The target is an enoyl-(acyl carrier protein) reductase from the Terrabacteria group, possibly a single domain of it.

Target sequence: MAFTKALGAGLAEQGIRVNAVAPGPIWTPLIPATMPDEKVESFGADTPLGRAGQPAGLAPAYVFFASRESSYVTGEVLGVTGGKPLA

Starting binder: PRRFRTVEEAVAFVREFARENRIPNLLILIFDENGRLRERPADPSEEPPPEDGADIIIIIVEDPPPQ

Predicted complex (target, then binder):
């Protein structure tokens, strides 16, 4: 995610931080509404954690980036993917 | 690398990047110096995706000014 690093570096002098969250397979109501039953059952099973994530599992990542506790963090991408590599 | 002077320039760049790379579910969250969500600058003609439906979530934070 090279553009995130460029944004974080380019805006740092302005007191602006830029980071990103890259979600993997996340369970949402759209999954059972849009996929065949057998794909719903296997959704996220090929991750190293063996399951899909939940929306609540994404929130700590972007809350951390939004928080002043991450004030020394800019230009970073955090994958919330169950262990799958980022593309 | 491009120098960016404003949040608006950064948002425009991110939107252009998403179009060029065919990322349809981009979410941009802008948090002000008090940690409050100030803007959701998706394409004005489209609603932003929910966080759990985004392909990527960009978090832009304005740090507090010195006191």

All structures and binding outcomes here are computer predictions, not measurements.

## Mutant 1: V14A + D63N

The binder's helical Val14 rests on target Phe3, and its loop residue Asp63 forms a salt bridge with target Arg17 and a backbone hydrogen bond with Gly15. Predicted binding is essentially unchanged, so the starting design remains the current lead. Ala14 still reaches Phe3, while neutral Asn63 keeps the backbone bond but loses the salt bridge, suggesting that this charge pair is dispensable.

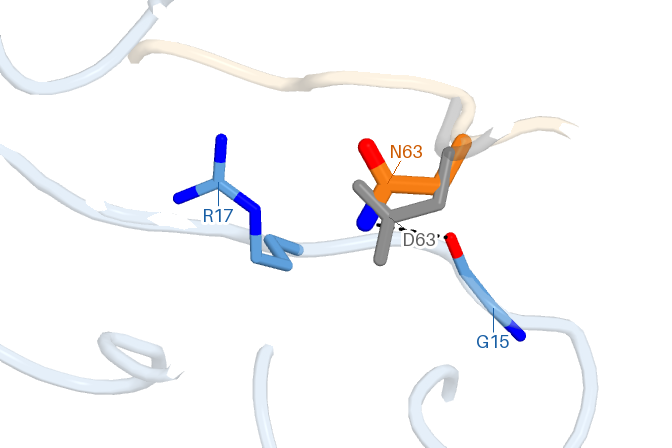
D63N beside target Gly15 and Arg17, with the old side chain gray, the new one orange and target residues blue. Here and below, any dashes link polar atoms that lie close in one sampled model; a bond that most other predictions lack is treated as absent in the text.

## Mutant 2: F31W + I56V

Phe31, on the binder's first strand, contacts target Ala66, and Ile56, on the second, lies against target Met1 and Ala20. The mutant is a far poorer predicted binder. It has no reliable docked position, so new contacts can't be read. The larger ring may crowd the interface, or valine may leave a gap.

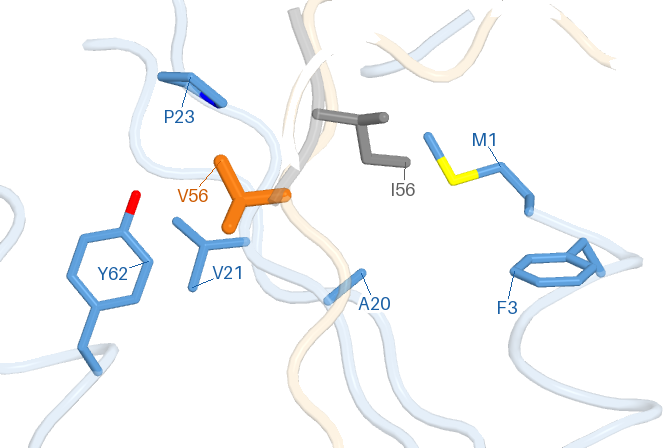
I56V with target Met1, Phe3, Ala20, Val21, Pro23 and Tyr62.

## Mutant 3: E33K + I60L

Binder loop residue Glu33 hydrogen-bonds through its backbone to target Arg68, and strand residue Ile60 sits on target Val18. Predicted binding is reduced. Lys33 makes no lasting contact, while Leu60 touches both Val18 and Ile16. Lysine may be repelled by the arginine, or leucine may suit the strand less well than beta-branched isoleucine.

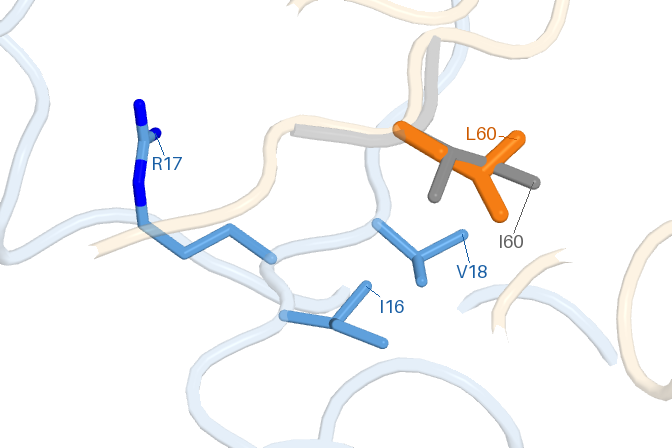
I60L with target Ile16, Arg17 and Val18.

## Mutant 4: P1S + D52E

The binder's Pro1 has no stable contact, and its loop residue Asp52 touches target Thr28 and Pro55. This pair is predicted to improve binding and becomes the current lead. Ser1 stays free, while Glu52 keeps both contacts and adds target Ile26. The extra methylene plausibly gives useful reach at the same charge, though neither swap is tested alone.

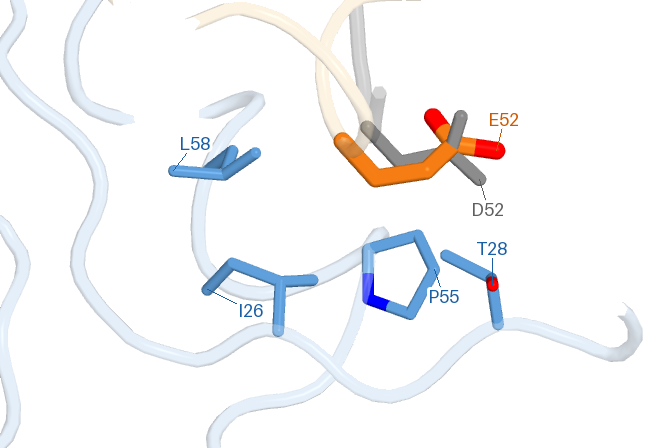
D52E with target Ile26, Thr28, Pro55 and Leu58.

## Mutant 5: F13L + L29F

In the binder's helix, Phe13 leans on target Leu7, while Leu29 on the first strand only grazes target Tyr62. Predicted binding stays about level, and the lead is kept. Leu13 just brushes target Phe3 and Leu7, whereas Phe29 settles against Tyr62. Binder Ile58 and Ile59 also lose their respective contacts with target Phe3 and Val21, so gains and losses may cancel.

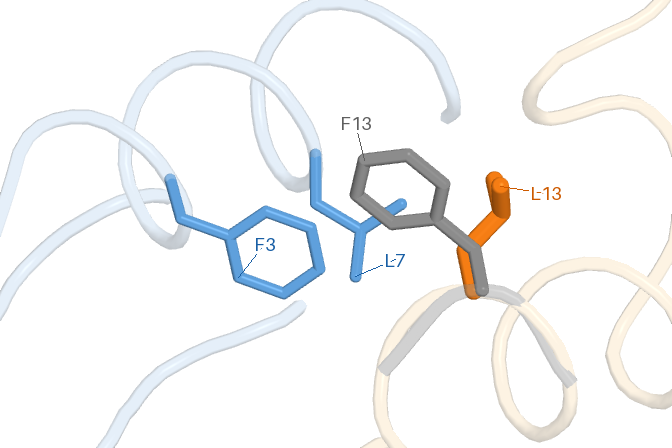
F13L with target Phe3 and Leu7.

## Mutant 6: E33W + E51Y

Binder Glu33 now only skims target Arg68, and loop residue Glu51 lies against target Tyr62. The mutant is predicted to bind more weakly. Trp33 gets no better hold on Arg68, and Tyr51 trades Tyr62 for target Pro23, Ile26, Thr28 and Leu58. That broader patch may not repay the lost contact.

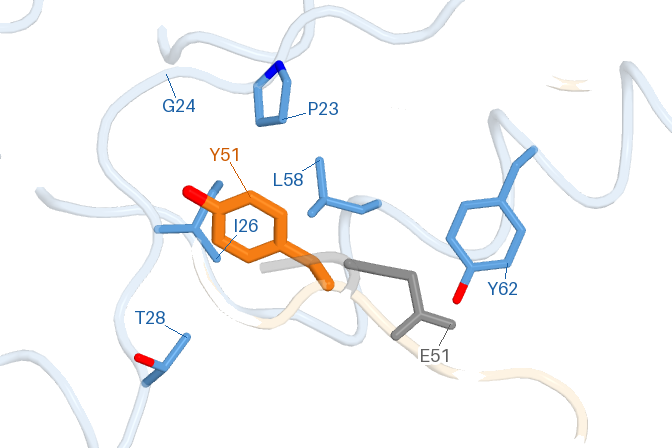
E51Y with target Pro23, Gly24, Ile26, Thr28, Leu58 and Tyr62.

## Mutant 7: G53Q + D63A

The binder's loop residue Gly53 makes no regular contact, while Asp63 bonds to the target's Gly15 backbone and pairs with Arg17. Predicted binding is improved, making this the current lead. Gln53 brushes target Leu30, Ala63 simply rests on Gly15, and binder Ile59 gains contact with target Asn19. The salt bridge again looks unnecessary, and a small side chain may let the neighboring strand settle, though Gln53 could contribute too.

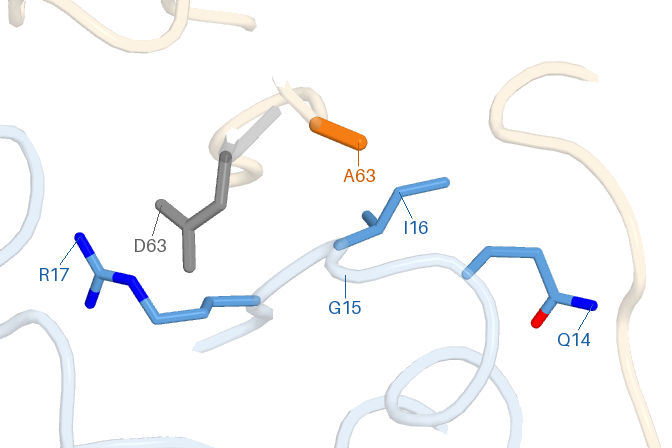
D63A with target Gln14, Gly15, Ile16 and Arg17.

## Mutant 8: R3K + I56V

Arg3, near the binder's N-terminus, has no persistent contact in the current lead, and Ile56 covers target Met1 and Ala20. These swaps are predicted to impair binding. Lys3 is also unengaged, and Val56 loses Met1 and only grazes target Ala20, Val21 and Pro23. Both mutants carrying I56V fare worse, which hints that isoleucine's extra carbon matters.

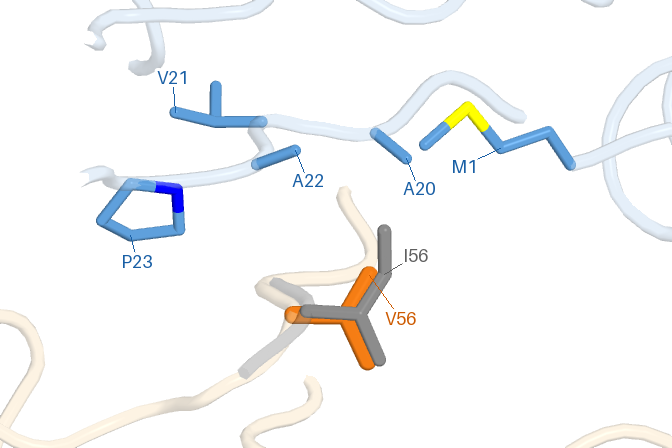
I56V with target Met1, Ala20, Val21, Ala22 and Pro23.

## Mutant 9: R3K + A63E

The same Arg3 swap is paired with one at binder Ala63, which sits on target Gly15. The result is a poorer predicted binder. Lys3 finds no partner, Glu63 hardly reaches Gly15 and forms no salt bridge, and binder Ile59 loses target Asn19. Glutamate may be too long here, but R3K is shared with the previous mutant and could explain both declines.

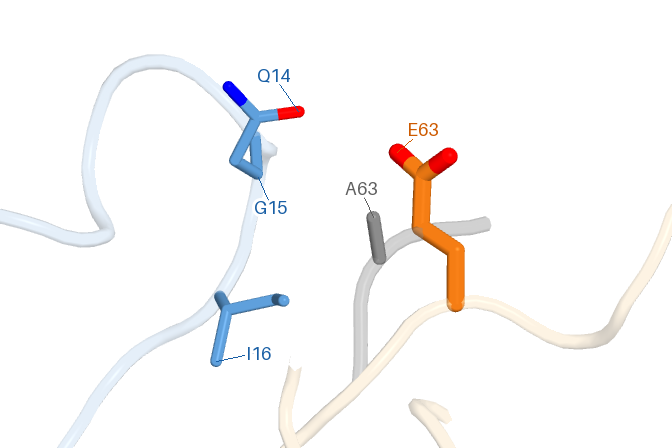
A63E with target Gln14, Gly15 and Ile16.

## Mutant 10: E51I + E52I

Binder Glu51 contacts target Tyr62, and Glu52 spans target Ile26, Thr28 and Pro55. Predicted binding drops. Ile51 keeps Tyr62, but Ile52 misses Ile26, and binder Phe13 and Ile57 come off target Leu7 and Pro23, respectively. Branched hydrophobic residues may suit this loop less well than long, flexible, polar ones.

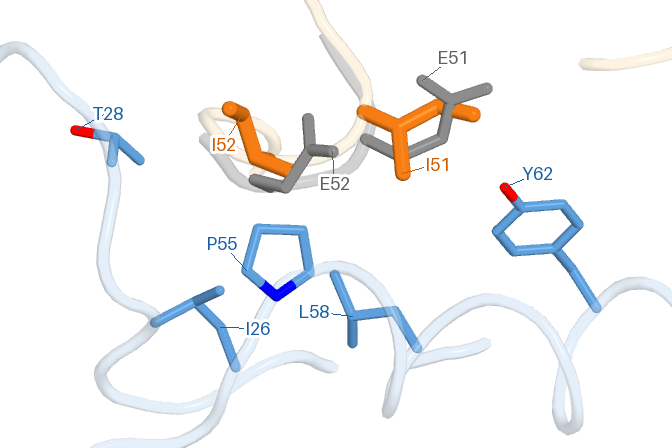
E51I + E52I with target Ile26, Thr28, Pro55, Leu58 and Tyr62.

## Mutant 11: F17M + E33Y

The binder's helical Phe17 meets target Phe3, and Glu33 lightly touches target Arg68. This mutant is predicted to bind more tightly and takes over as the current lead. Met17 keeps Phe3, while Tyr33 both lies against Arg68 and hydrogen-bonds to it. Binder Ile23 replaces Ile58 on target Phe3, and binder Ile57 gains target Tyr62.

Tyrosine's ring and hydroxyl may suit Arg68 in a way lysine and tryptophan do not, although repacking around flexible Met17 could matter as much.

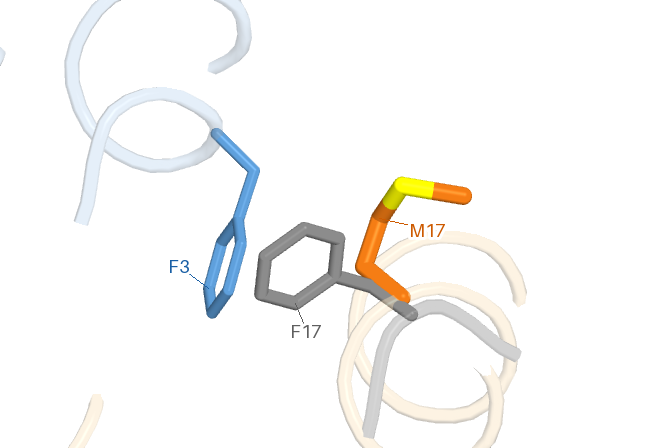
F17M with target Phe3.

## Mutant 12: E51Q + V61Q

Binder Glu51 touches target Tyr62. Val61, on the second strand, shares a backbone hydrogen bond with target Arg17 and nestles against Arg17 and Ala66. Predicted binding is sharply reduced. Yet Gln61 keeps those contacts, and Gln51 adds target Leu58 and a hydrogen bond to Tyr62, while binder Ile57 loses Tyr62. The contacts hardly explain so large a fall, but polar glutamine may be a poor substitute for strand-favoring valine.

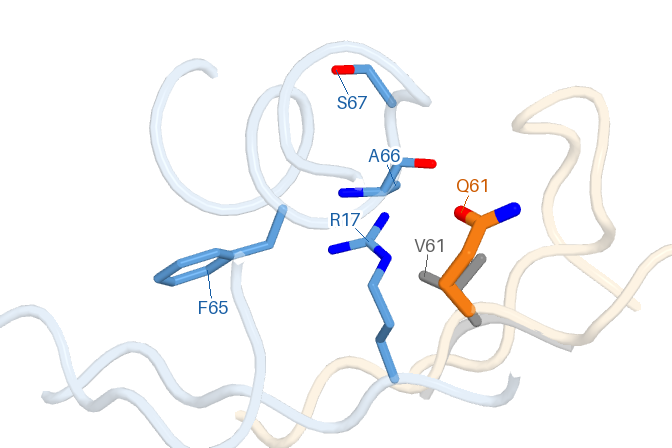
V61Q with target Arg17, Phe65, Ala66 and Ser67.

## Mutant 13: A10P + I58Y

Ala10, in the binder's helix, skims target Leu7 and Leu11, and strand residue Ile58 lightly touches target Phe3, Thr4 and Val18 through Ala20. The mutant is predicted to bind more weakly. Pro10 contacts Leu11, and Tyr58 presses on Phe3, Thr4, Val18 and Ala20, hydrogen-bonding to Thr4. However, binder Phe4 loses target Leu7 and Gly10, and binder Ile23 loses Phe3. Proline may distort the helix, or tyrosine may wedge the surfaces apart.

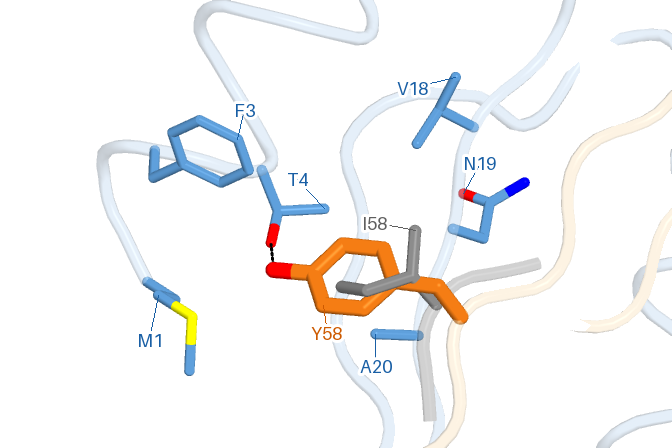
I58Y with target Met1, Phe3, Thr4, Val18, Asn19 and Ala20.

## Mutant 14: T6I + D55F

Two binder loop residues change: Thr6, which grazes target Leu11, and Asp55, which grazes target Ala22 and Pro23. The pair is predicted to impair binding severely. Ile6 reaches target Gln14 and Ile16, and Phe55 reaches target Phe3, Ala20, Ala22 and Val77, but binder Phe4 loses target Leu7, Gly10 and Leu11. The new hydrophobic contacts seem to shift the binder at the expense of an existing anchor.

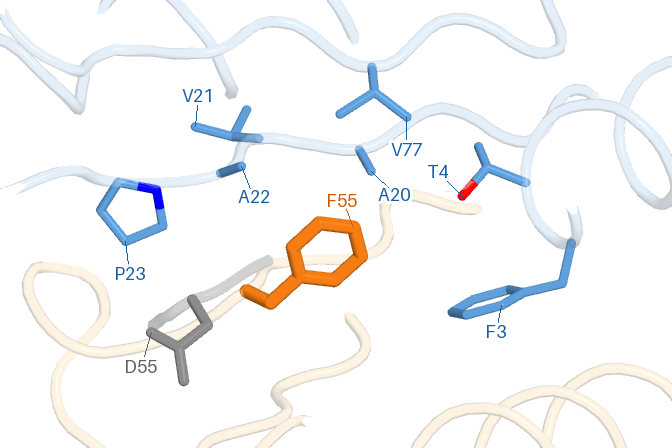
D55F with target Phe3, Thr4, Ala20 through Pro23 and Val77, the old binder overlaid on the new pose.

## Mutant 15: G35L + V61Y

The binder's loop residue Gly35 just touches target Ala66, and Val61 sits against both Ala66 and Arg17. This is a much poorer predicted binder. No dependable binding arrangement emerges. Both swaps add bulk near Ala66, so crowding is plausible, and the loop may also need glycine's flexibility.

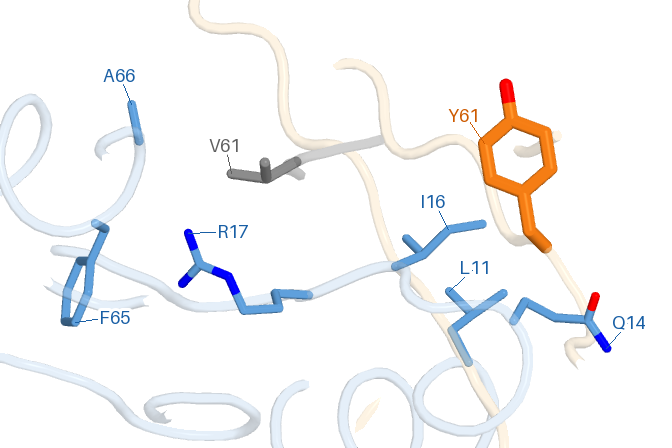
V61Y overlaid on the earlier design's pose, with target Leu11, Gln14, Ile16, Arg17, Phe65 and Ala66.

## Mutant 16: I57S + I59V

Binder Ile57 and Ile59 pair through their backbones with target Val21 and Asn19. Ile57 also touches target Val21, Pro23 and Tyr62, while Ile59 covers Asn19 through Val21, Tyr62, Phe65 and Ala66. Predicted binding is reduced. Both backbone bonds survive, but Ser57's side chain holds only Tyr62, now with a hydrogen bond, and Val59's only Tyr62 and Phe65. Strand pairing apparently needs hydrophobic filling alongside it.

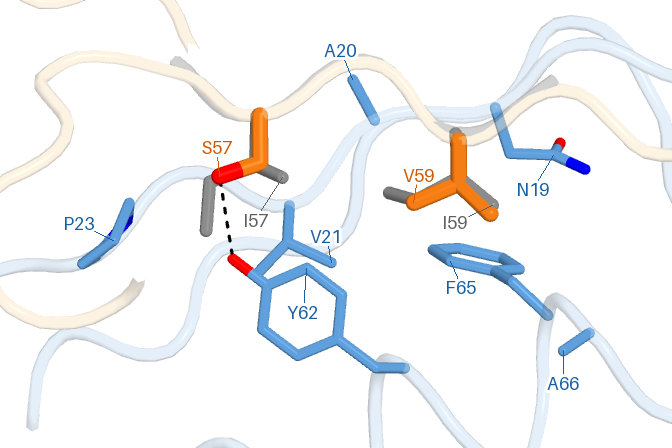
I57S + I59V with target Asn19, Ala20, Val21, Pro23, Tyr62, Phe65 and Ala66.

## Mutant 17: V7L + Q53V

Val7, in the binder's helix, contacts target Ile16, and Gln53 brushes target Thr28 and Leu30. Weaker binding is predicted. Neither replacement keeps a stable contact, and binder Phe4 and Ile57 lose target Gly10 and Tyr62, respectively. Leucine may be the wrong shape for Ile16, and valine too short to reach Leu30.

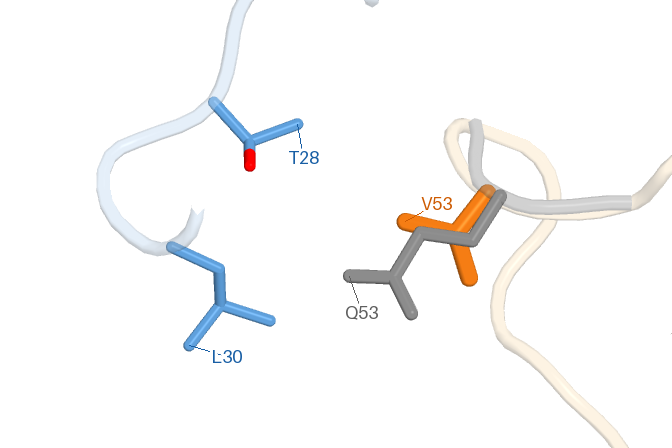
Q53V with target Thr28 and Leu30.

## Mutant 18: E51M + V61F

Binder Glu51 lies on target Tyr62, and Val61 on target Arg17 and Ala66. The mutant is predicted to bind far more weakly. Met51 keeps Tyr62, and Phe61 retains valine's contacts while adding target Ser67 and Arg68, but binder Ile57 loses Tyr62. As with glutamine and tyrosine, position 61 may fit a larger residue poorly, however much it touches.

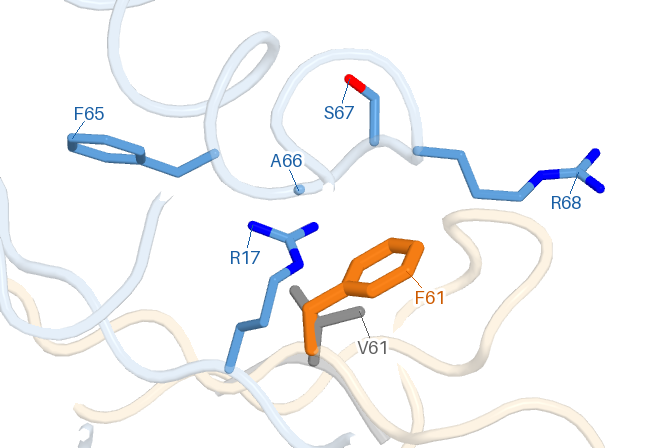
V61F with target Arg17, Phe65, Ala66, Ser67 and Arg68.

## Mutant 19: V61G + E62R

Binder Val61 again starts against target Arg17 and Ala66, and neighboring Glu62 skims target Gly15 and Ile16. Predicted binding falls steeply. Gly61 keeps only the backbone bond, and Arg62 grazes target Gly15 through Arg17. Binder Phe4, Ile23 and Ile57 each lose a contact too. Glycine probably leaves a hole and loosens the strand, while Arg62 may be repelled by Arg17.

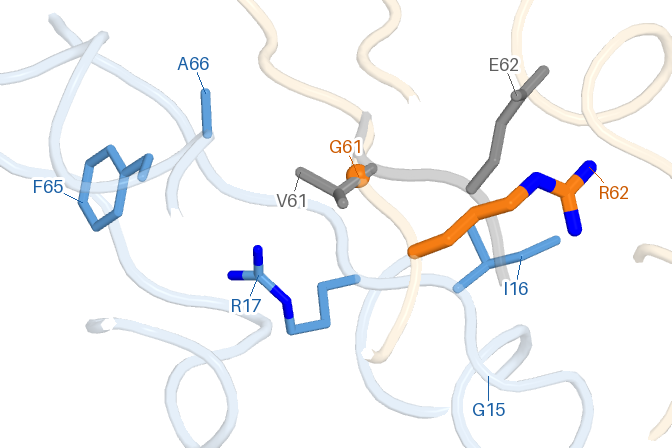
V61G + E62R with target Gly15, Ile16, Arg17, Phe65 and Ala66.

## What the predictions favor

The best design is mutant 11, carrying P1S + F17M + E33Y + D52E + G53Q + D63A. It is predicted to bind far more tightly than the start, with a confidently modelled interface.

Final binder: SRRFRTVEEAVAFVREMARENRIPNLLILIFDYNGRLRERPADPSEEPPPEEQADIIIIIVEAPPPQ

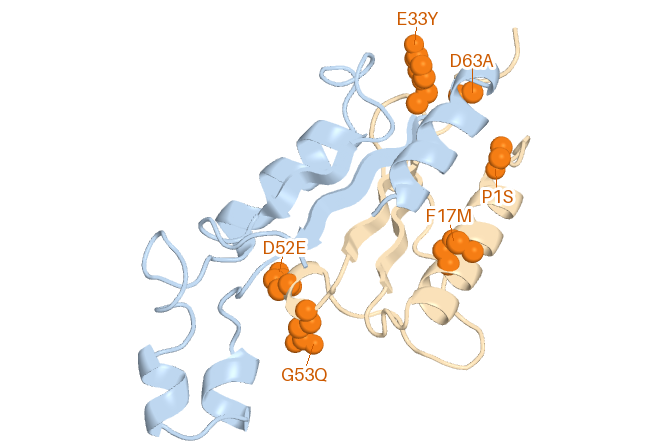
The final complex, with the target pale blue, the binder pale orange and side chains that differ from the start as orange spheres.

The predictions favor a binder strand whose residues 57, 59 and 61 pair with the backbone of target Val21, Asn19 and Arg17. Isoleucines at 56, 57 and 59 supply hydrophobic cover over target Ala20, Val21, Tyr62 and Phe65. Position 61 seems to want compact valine: every mutant replacing it is a far poorer predicted binder, though each carries a second swap.

The target's first helix and nearby Ile16 favor nonpolar partners, namely binder Phe4, Val7, Phe13, Met17 and Ile23. At the edges, the favored binder residues are Tyr33 against target Arg68, Glu51 against Tyr62, Glu52 reaching Ile26, and small, uncharged Ala63 beside Gly15.

The predictions argue against trimming the strand's isoleucines, putting positive charge beside the target's arginines, and adding bulk that gains local contacts while displacing the binder's Phe4 or Ile57.